# Side-chain chemistry at a nanobody interface with a phage tail assembly protein

A protein surface that mixes helices with loops, and nonpolar side chains with charged ones, poses a problem of balance. A binder has to shield the nonpolar groups from water while supplying partners for any polar groups it buries along the way. Here that surface belongs to a phage tail assembly protein from Pseudomonadota, and the binder is a 123-residue nanobody (VHH).

Target sequence, possibly a single domain of the protein: MSMTAKNDLKPKTDKPSVDLEVPLNTPSGVVNTITFRRGKAKDMMAAQRIESDPARRELVLMTMLAEEKLTPEDLEELDLADLAEVQAAFQSLFLRSTRQRDAVGSEGAAG

Starting nanobody: EVQLVESGGGLVQPGGSLRLSCAASGFSIIYSFMYWVRQAPGKGLEWVSEIHGINGITKYADSVEGRFTISRDNAKNTLYLQMNSLRPEDTAVYYCAKESYKADEVGGDLLSRGQGTLVTVSS

The two are predicted to dock like this:
């Protein structure tokens, strides 16, 4: 029986990403794109325990949710225009799941 | 100045347990990718475990699956490796490591290590 293998192995693709105008050089390599995965409550709780300063906590959580190997130190080197885009992408994670797959026409009309 | 100081190694019988500690200073381990790597006598460095950035996601080498657990204590800036069901082939110097711009490459990452702590698993 292989129903499990066919049914829902595809992940949801609500992963906002930003192509950086100024790539980051990091110890793990050059980062050209920052992509955020969905977070869990435990990630938020961990960031809150680690960092009491709200601005620094945001950077911490960003690096927790980024798919790329990034540290807060790496993010401090972002070009300001890139930072603005990264912050916007990050903020979109706090909305209920947007319908990326529904981009073929389900949600925009409800507006 | 970044420093990593490993401790907790020792002599243990097969099937035994040890907990390794890594006291870090000069940076916050929570904000970094942290690693345990090991080197058996006369062998190269082997990646053992890592914690991916600050998101808390852990990964382990197949050879230690289900036996080792990486963890951390934010207040003490300390990384741990709980090693259970130890085997003679786990005998090695264990190093705590962090991702670093000025470091030796291990498995495709630039890593900075401490001095290591010796674990000997022997009957």
């Amino acid at each position: 029986m292989s129903m499990t293998a066919k049914n829902d192995l595809k992940p949801k693709t609500d992963k906002p990403s930003v192509d950086l105008e100024v790539p980051l050089n990091t110890p793990s390599g050059v980062v050209n794109t920052i992509t955020f995965r969905r977070g869990k409550a435990k990630d938020m709780m961990a960031a809150q325990r680690i960092e009491s300063d709200p601005a620094r906590r945001e950077l911490v959580l960003m690096t927790m949710l980024a798919e790329e190997k990034l540290t807060p130190e790496d993010l401090e080197e972002l070009d300001l225009a890139d930072l603005a885009e990264v912050q916007a992408a990050f903020q979109s994670l706090f909305l209920r799941s947007t319908r990326q797959r529904d981009a073929v026409g389900s949600e925009g009309a409800a507006g | 100045e970044v420093q990593l100081v490993e401790s907790g190694g020792g002599l243990v019988q097969p099937g035994g347990s040890l907990r390794l500690s890594c006291a870090a200073s000069g940076f916050s381990i929570i904000y970094s990718f942290m690693y345990w790597v090991r080197q058996a006598p006369g062998k190269g460095l082997e990646w053992v475990s890592e914690i991916h950035g600050i998101n808390g996601i852990t990964k382990y080498a197949d050879s230690v699956e289900g036996r080792f657990t990486i963890s951390r204590d934010n207040a003490k800036n300390t990384l741990y490796l709980q090693m259970n069901s130890l085997r003679p082939e786990d005998t090695a110097v264990y190093y705590c490591a962090k991702e670093s711009y000025k470091a030796d490459e291990v498995g495709g990452d630039l890593l900075s290590r401490g001095q290591g702590t010796l674990v000997t698993v022997s009957s």

All structures and binding outcomes are computed predictions, and none is measured. Residues are numbered sequentially along each chain, without an antibody numbering scheme. Each candidate introduces swaps into the working design, the best nanobody so far, and replaces it only if it ranks higher.

## Positions in CDR1 and CDR3

The first candidate combines I30R in CDR1 with E99D in CDR3. The starting design has no reliable placement on the target, so its residues have no assignable contacts. For this variant, predicted binding deteriorates. Its placement is also uncertain, leaving the loss unexplained.

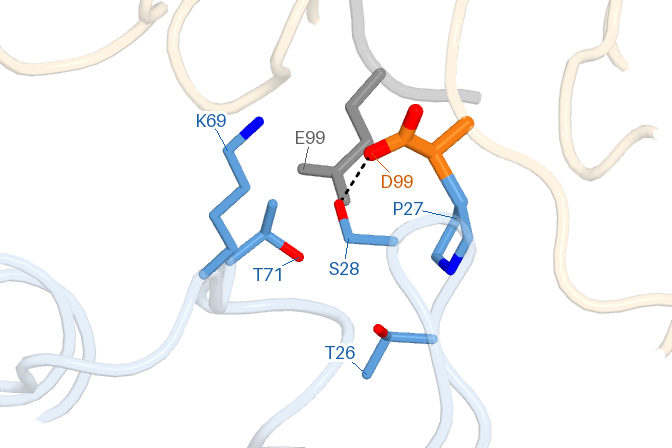
E99D is shown with target Pro27, Ser28 and Lys69, with the old side chain gray, the new one orange and target residues blue, as in all close-ups. These views use one predicted model apiece and draw its polar contacts as dashes; the discussion ignores those that don't recur across predictions.

E99D next appears with Y101P and D109L, all at CDR3 positions without defined partners. The variant behaves as a compromised binder in the prediction. No dependable complex emerges to show which swap is responsible.

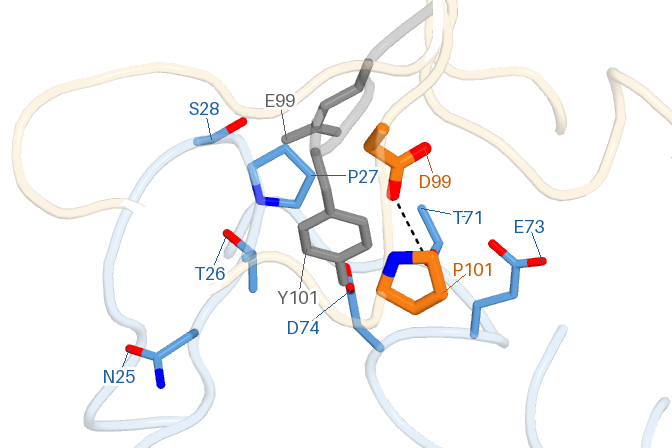
E99D and Y101P are shown with target Pro27, Glu73 and Asp74.

F33Q, S100W and Y101N remove two aromatic rings and add one elsewhere, again with the original contacts unknown. Introduced into the working design, they produce a loss in computed binding. The nanobody's position remains unresolved, so no structural reason can be given.

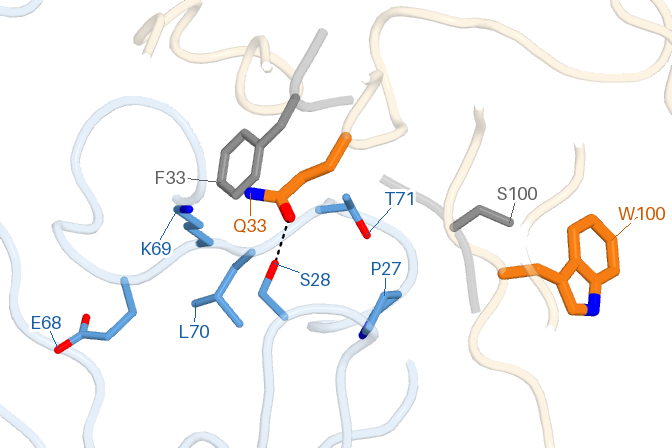
F33Q and S100W are shown with target Pro27, Lys69 and Thr71.

Y31N alone exchanges a CDR1 ring with no established partner for a small amide. In terms of predicted binding, it is a step backward. The larger side chain may supply useful surface, although neither version is placed firmly enough to tell.

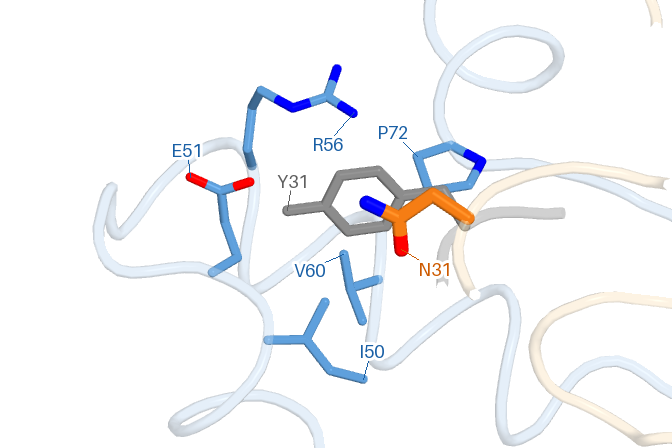
Y31N is shown with target Ile50, Glu51 and Val60.

E99N and D109N neutralize two CDR3 acids whose contacts are likewise undefined. For this variant, modelled binding improves, and it becomes the working design. The nanobody now takes a well-defined position, with Asn99 against target Pro27 and Asn109 hydrogen bonding to target Ser28 and Lys69. Shedding negative charge plausibly helps CDR3 approach a site that includes target Glu73 and Asp74, though neither swap is tested alone.

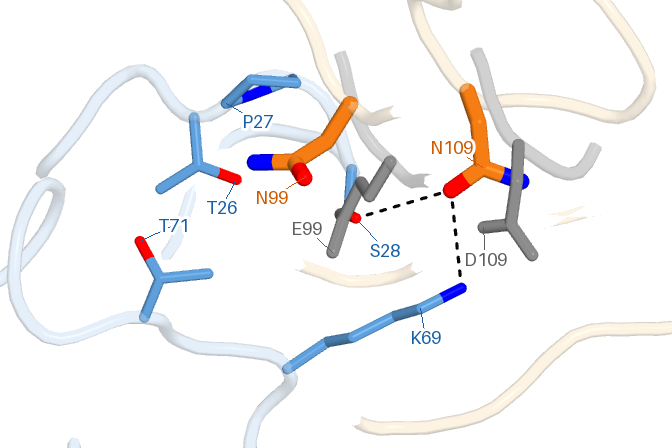
E99N and D109N are shown with target Pro27, Ser28 and Lys69.

## CDR2 and the target surface from Thr63 to Lys69

Y35S, E50R and N55S alter the side of the nanobody facing this stretch. Binder Tyr35 hydrogen bonds to target Lys69, binder Glu50 forms a salt bridge with the same lysine, and Asn55 only grazes target Thr63 and Met64. The variant is predicted to be a severely compromised binder. Its placement becomes unreliable, probably because the lysine loses its partners and faces a positive charge instead.

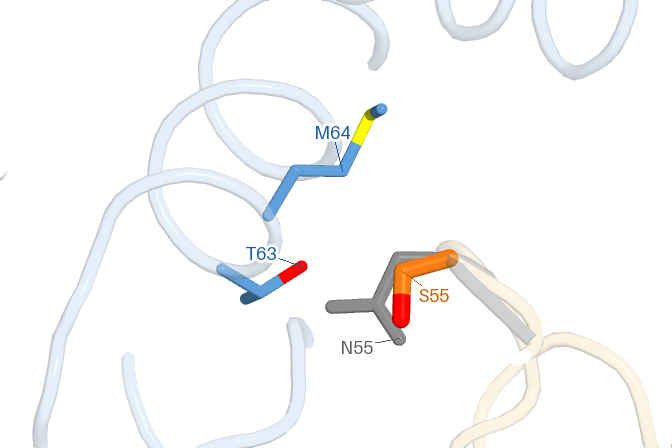
N55S is shown with target Thr63 and Met64, with the variant overlaid on the earlier design's pose.

E50D, I54F and L110I each preserve chemical class. Binder Glu50 pairs with target Lys69, while Ile54 nestles among target Ile50, Val60, Met64 and Pro72. Leu110 lies against target Pro27 and shares a backbone hydrogen bond with it. Together, the swaps produce a large loss in predicted binding. No well-defined complex survives. Aspartate may fall short of the lysine, or phenylalanine may crowd the nonpolar patch, but the effects cannot be separated.

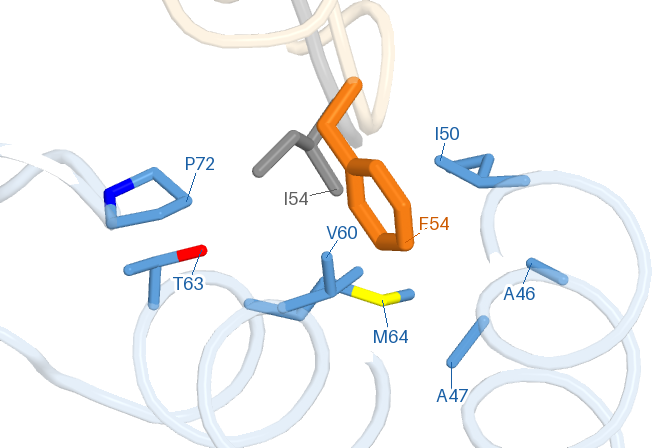
I54F is shown with target Ile50, Val60, Met64 and Pro72, with the variant overlaid on the earlier design's pose.

H52Y replaces a CDR2 histidine that makes only glancing contact with target Thr63 and Leu70. In terms of computed binding, it is an improvement, and it is carried forward. Tyr52 rests on target Thr63 and hydrogen bonds both to that residue and to the backbone of Leu70, while binder Phe33 loses its packing against that leucine. The longer side chain appears to span a gap that histidine leaves open.

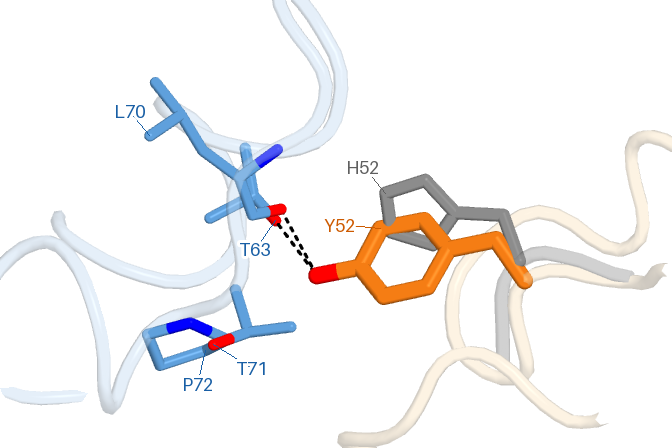
H52Y is shown with target Thr63 and Leu70.

N55T and N109I replace Asn55, which brushes target Met64, and Asn109, which hydrogen bonds to target Ser28 and Lys69. For this variant, predicted binding improves, and both swaps are kept. Thr55 now packs against target Met64 and Ile109 against target Ser28. Elsewhere, binder Tyr31 loses its packing on target Val60, binder Tyr35 loses its hydrogen bond to target Lys69, and binder Lys59 comes near that like charge. The added nonpolar contact may outweigh these costs.

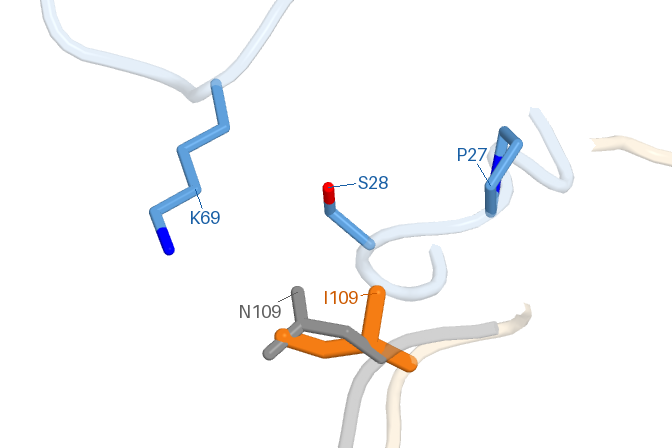
N109I is shown with target Pro27, Ser28 and Lys69.

## Contacts from target Pro27 to the helices

Y31P and Y101G remove two tyrosines. Tyr31 leans on target Ile50 and hydrogen bonds to Glu51, while Tyr101 covers target Thr26, Pro27 and Glu73 and hydrogen bonds to Asp74. The variant behaves as a much poorer binder in the prediction. Pro31 meets target Ile50 and Pro72, but Gly101 scarcely reaches the target. The nanobody shifts, losing the links from its Glu50 to target Lys69 and from its Tyr52 to target Thr63. New contacts, including a salt bridge from binder Lys98 to target Glu73, apparently cannot compensate.

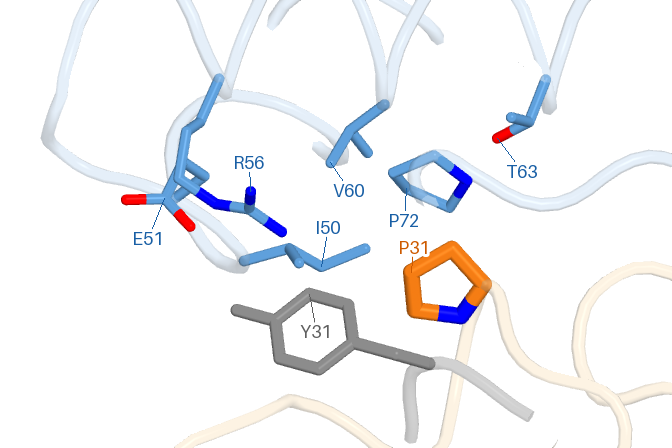
Y31P is shown with target Ile50, Glu51 and Pro72.

E50L, S100D and G108E redistribute negative charge. Binder Glu50 pairs with target Lys69, Ser100 skims target Pro27, and Gly108 lightly touches target Pro27 through Gly29. Introduced into the working design, the swaps produce a large loss in modelled binding. The placement turns uncertain. Both the missing salt bridge and the renewed acidity of CDR3 are plausible causes.

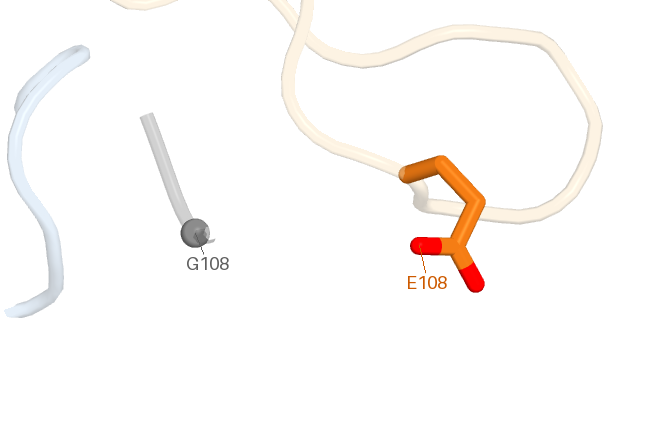
G108E is shown with the variant overlaid on the earlier design's pose, where no target residue is near enough to draw.

Y101P alone removes the ring that spans target Thr26, Pro27 and Glu73 and the hydrogen bond to target Asp74. In terms of predicted binding, it is a step backward. Proline retains only a faint contact with target Pro27, suggesting that this position needs reach, although a stiffer backbone could also contribute.

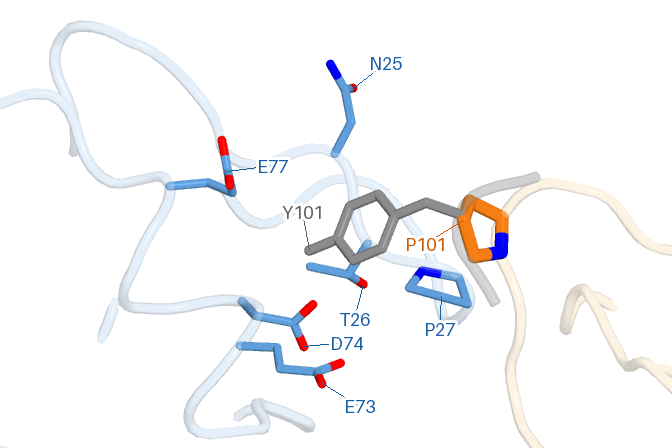
Y101P is shown with target Thr26, Pro27, Glu73 and Asp74.

Y52I and S100P replace the tyrosine that packs and hydrogen bonds at target Thr63 and the serine at the edge of target Pro27. For this variant, computed binding deteriorates sharply. The complex is no longer reliably defined. Isoleucine cannot reproduce the tyrosine's hydrogen bond, and proline may distort CDR3.

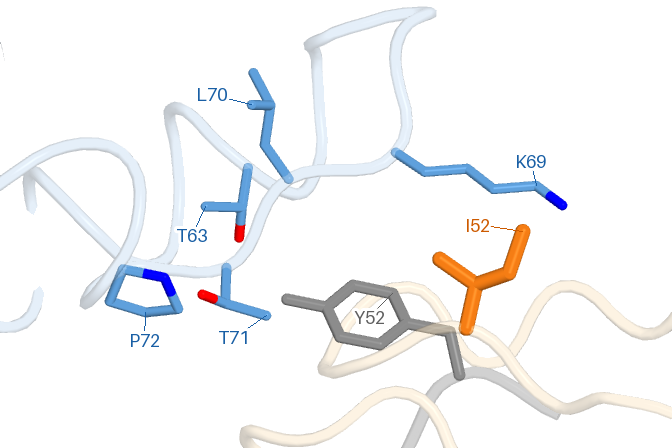
Y52I is shown with target Thr63, Leu70 and Pro72.

I30V trims a carbon from a CDR1 side chain resting on target Ile50. The variant is predicted to bind about as well as the working design, which keeps Ile30. Valine holds the same contact and binder Tyr31 regains its packing on target Val60, so a slightly smaller nonpolar residue seems tolerable.

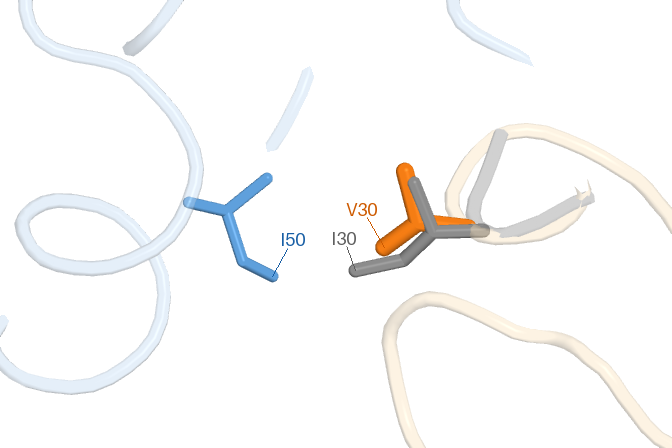
I30V is shown with target Ile50.

## CDR3 along the target loop and acidic helix

N99G, Y101R and L110R alter three residues that all lie against target Pro27. Tyr101 also engages target Thr26, Glu73 and Asp74, and the Leu110 backbone hydrogen bonds to that of the proline. The swaps produce a gain in predicted binding and enter the working design together. Arg101 runs along target Asn25, Thr26 and Pro27 and forms salt bridges with Glu73 and Asp74. Arg110 preserves the leucine's contacts, Gly99 hardly touches the target, and binder Lys59 is no longer close to target Lys69. Charge pairing is a likely contributor, but no swap can be credited individually.

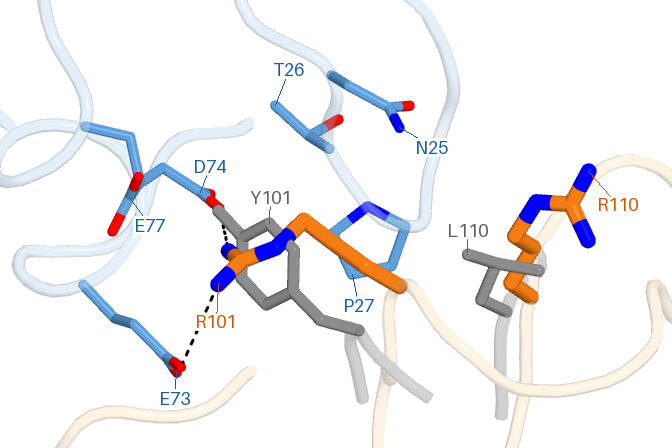
Y101R and L110R are shown with target Pro27, Glu73 and Asp74.

G99N and I109N restore asparagines where Gly99 grazes target Pro27 and Ile109 now sits loosely by target Pro27, Ser28 and Lys69. In terms of modelled binding, this is a step backward. Asn99 packs against target Pro27, Asn109 hydrogen bonds to target Ser28, and Arg101 trades packing on target Asn25 for a hydrogen bond to its backbone. These contacts do not explain the loss, though stripping water from the amides may carry a cost.

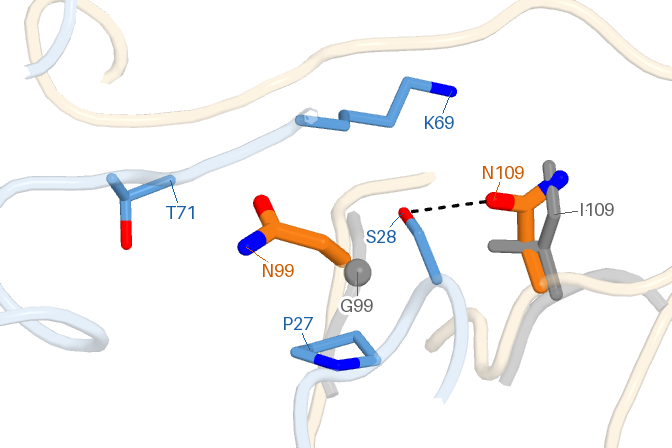
G99N and I109N are shown with target Pro27, Ser28 and Lys69.

## Binder positions 33 and 52 and the end of CDR3

F33Y adds a hydroxyl to a ring lying on target Lys69 and Thr71, while G107S changes a CDR3 residue with no persistent target contact. For this variant, predicted binding is essentially unchanged, and neither swap is kept. Tyr33 makes the same contacts and Ser107 finds no steady partner, which probably accounts for the neutral result.

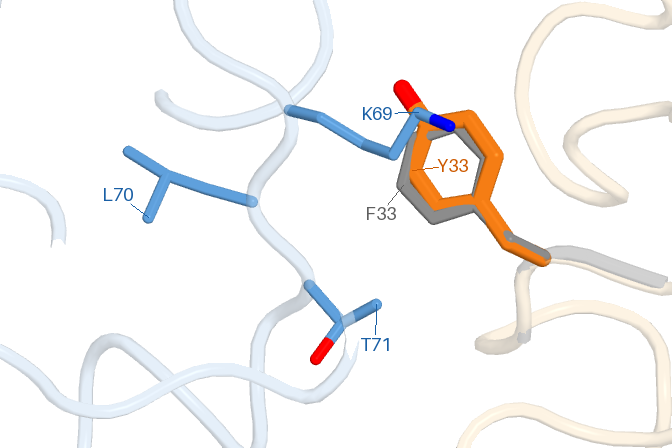
F33Y is shown with target Lys69, Leu70 and Thr71.

F33I, Y52H and R110H involve all three CDRs. Phe33 contacts target Lys69 and Thr71, Tyr52 engages target Thr63, and Arg110 holds target Pro27. The variant behaves as a severely compromised binder in the prediction. Ile33 and His110 retain their predecessors' partners, but His52 gives up target Thr63 and hydrogen bonds to the backbone of Leu70. Binder Ile54 exchanges target Ile50 for Thr63, and binder Lys98 gains a salt bridge to target Glu73. The rearrangement around CDR2 may drive the loss, though the other swaps could share in it.

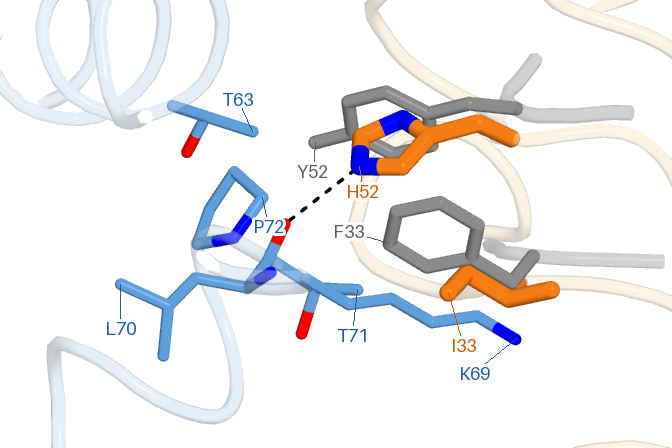
Y52H and F33I are shown with target Thr63, Lys69, Leu70 and Thr71.

Y52F and R110L remove the hydroxyl from the tyrosine at target Thr63 and the charge from the residue at target Pro27. Introduced into the working design, they produce a loss in computed binding. Phe52 still rests on target Thr63 but lacks the hydrogen bond, while Leu110 keeps the arginine's contacts. This points toward the hydroxyl, without excluding a role for the lost charge.

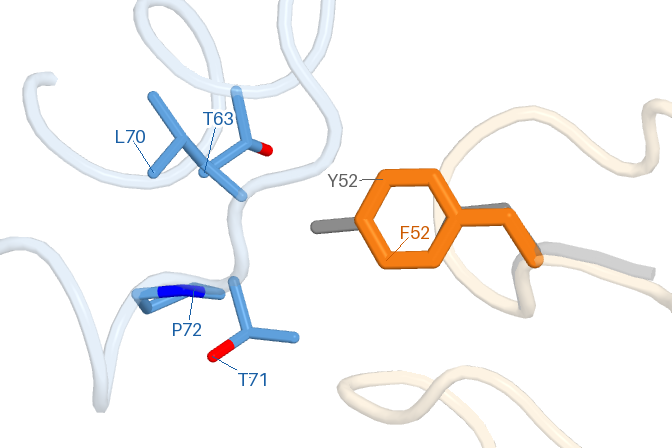
Y52F is shown with target Thr63, Leu70 and Pro72.

## The interface as a whole

The highest-ranked design carries H52Y, N55T, E99G, Y101R, D109I and L110R relative to the start. Its predicted binding is far better, and its modelled interface is well defined.

Final nanobody: EVQLVESGGGLVQPGGSLRLSCAASGFSIIYSFMYWVRQAPGKGLEWVSEIYGITGITKYADSVEGRFTISRDNAKNTLYLQMNSLRPEDTAVYYCAKGSRKADEVGGIRLSRGQGTLVTVSS

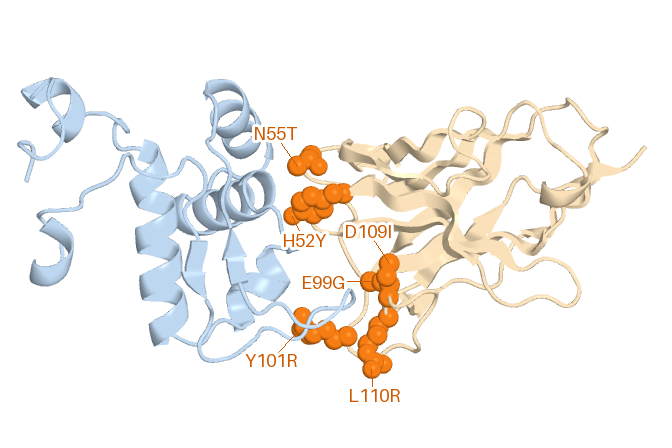
The final complex is shown with the target pale blue, the binder pale orange and the side chains that differ from the start as orange spheres.

On the target's nonpolar patch of Ile50, Val60, Met64 and Pro72, the predictions favor compact branched side chains: isoleucine at binder position 54, threonine at 55, and isoleucine or valine at 30. Binder Tyr31 adds a ring over this patch and a hydrogen bond to target Glu51. The clearest preference is for tyrosine at 52, which offers target Thr63 both packing and a hydrogen bond. Target Lys69 is met by a salt bridge from binder Glu50, a hydrogen bond from Tyr35, present again in the final model, and either phenylalanine or tyrosine at 33.

In CDR3, the predictions favor a long side chain at 101, with arginine able to follow the target loop and pair with target Glu73 and Asp74. Position 110 holds target Pro27 through packing and a backbone hydrogen bond that several side chains support, and the best combination has arginine there, glycine at 99 and isoleucine at 109.

The predictions disfavor proline at 101 and, in the starting design, asparagine at 31. On the less direct evidence of combined swaps, they also disfavor added acids in CDR3, replacement of binder Glu50 or Tyr52, and extra bulk at 54.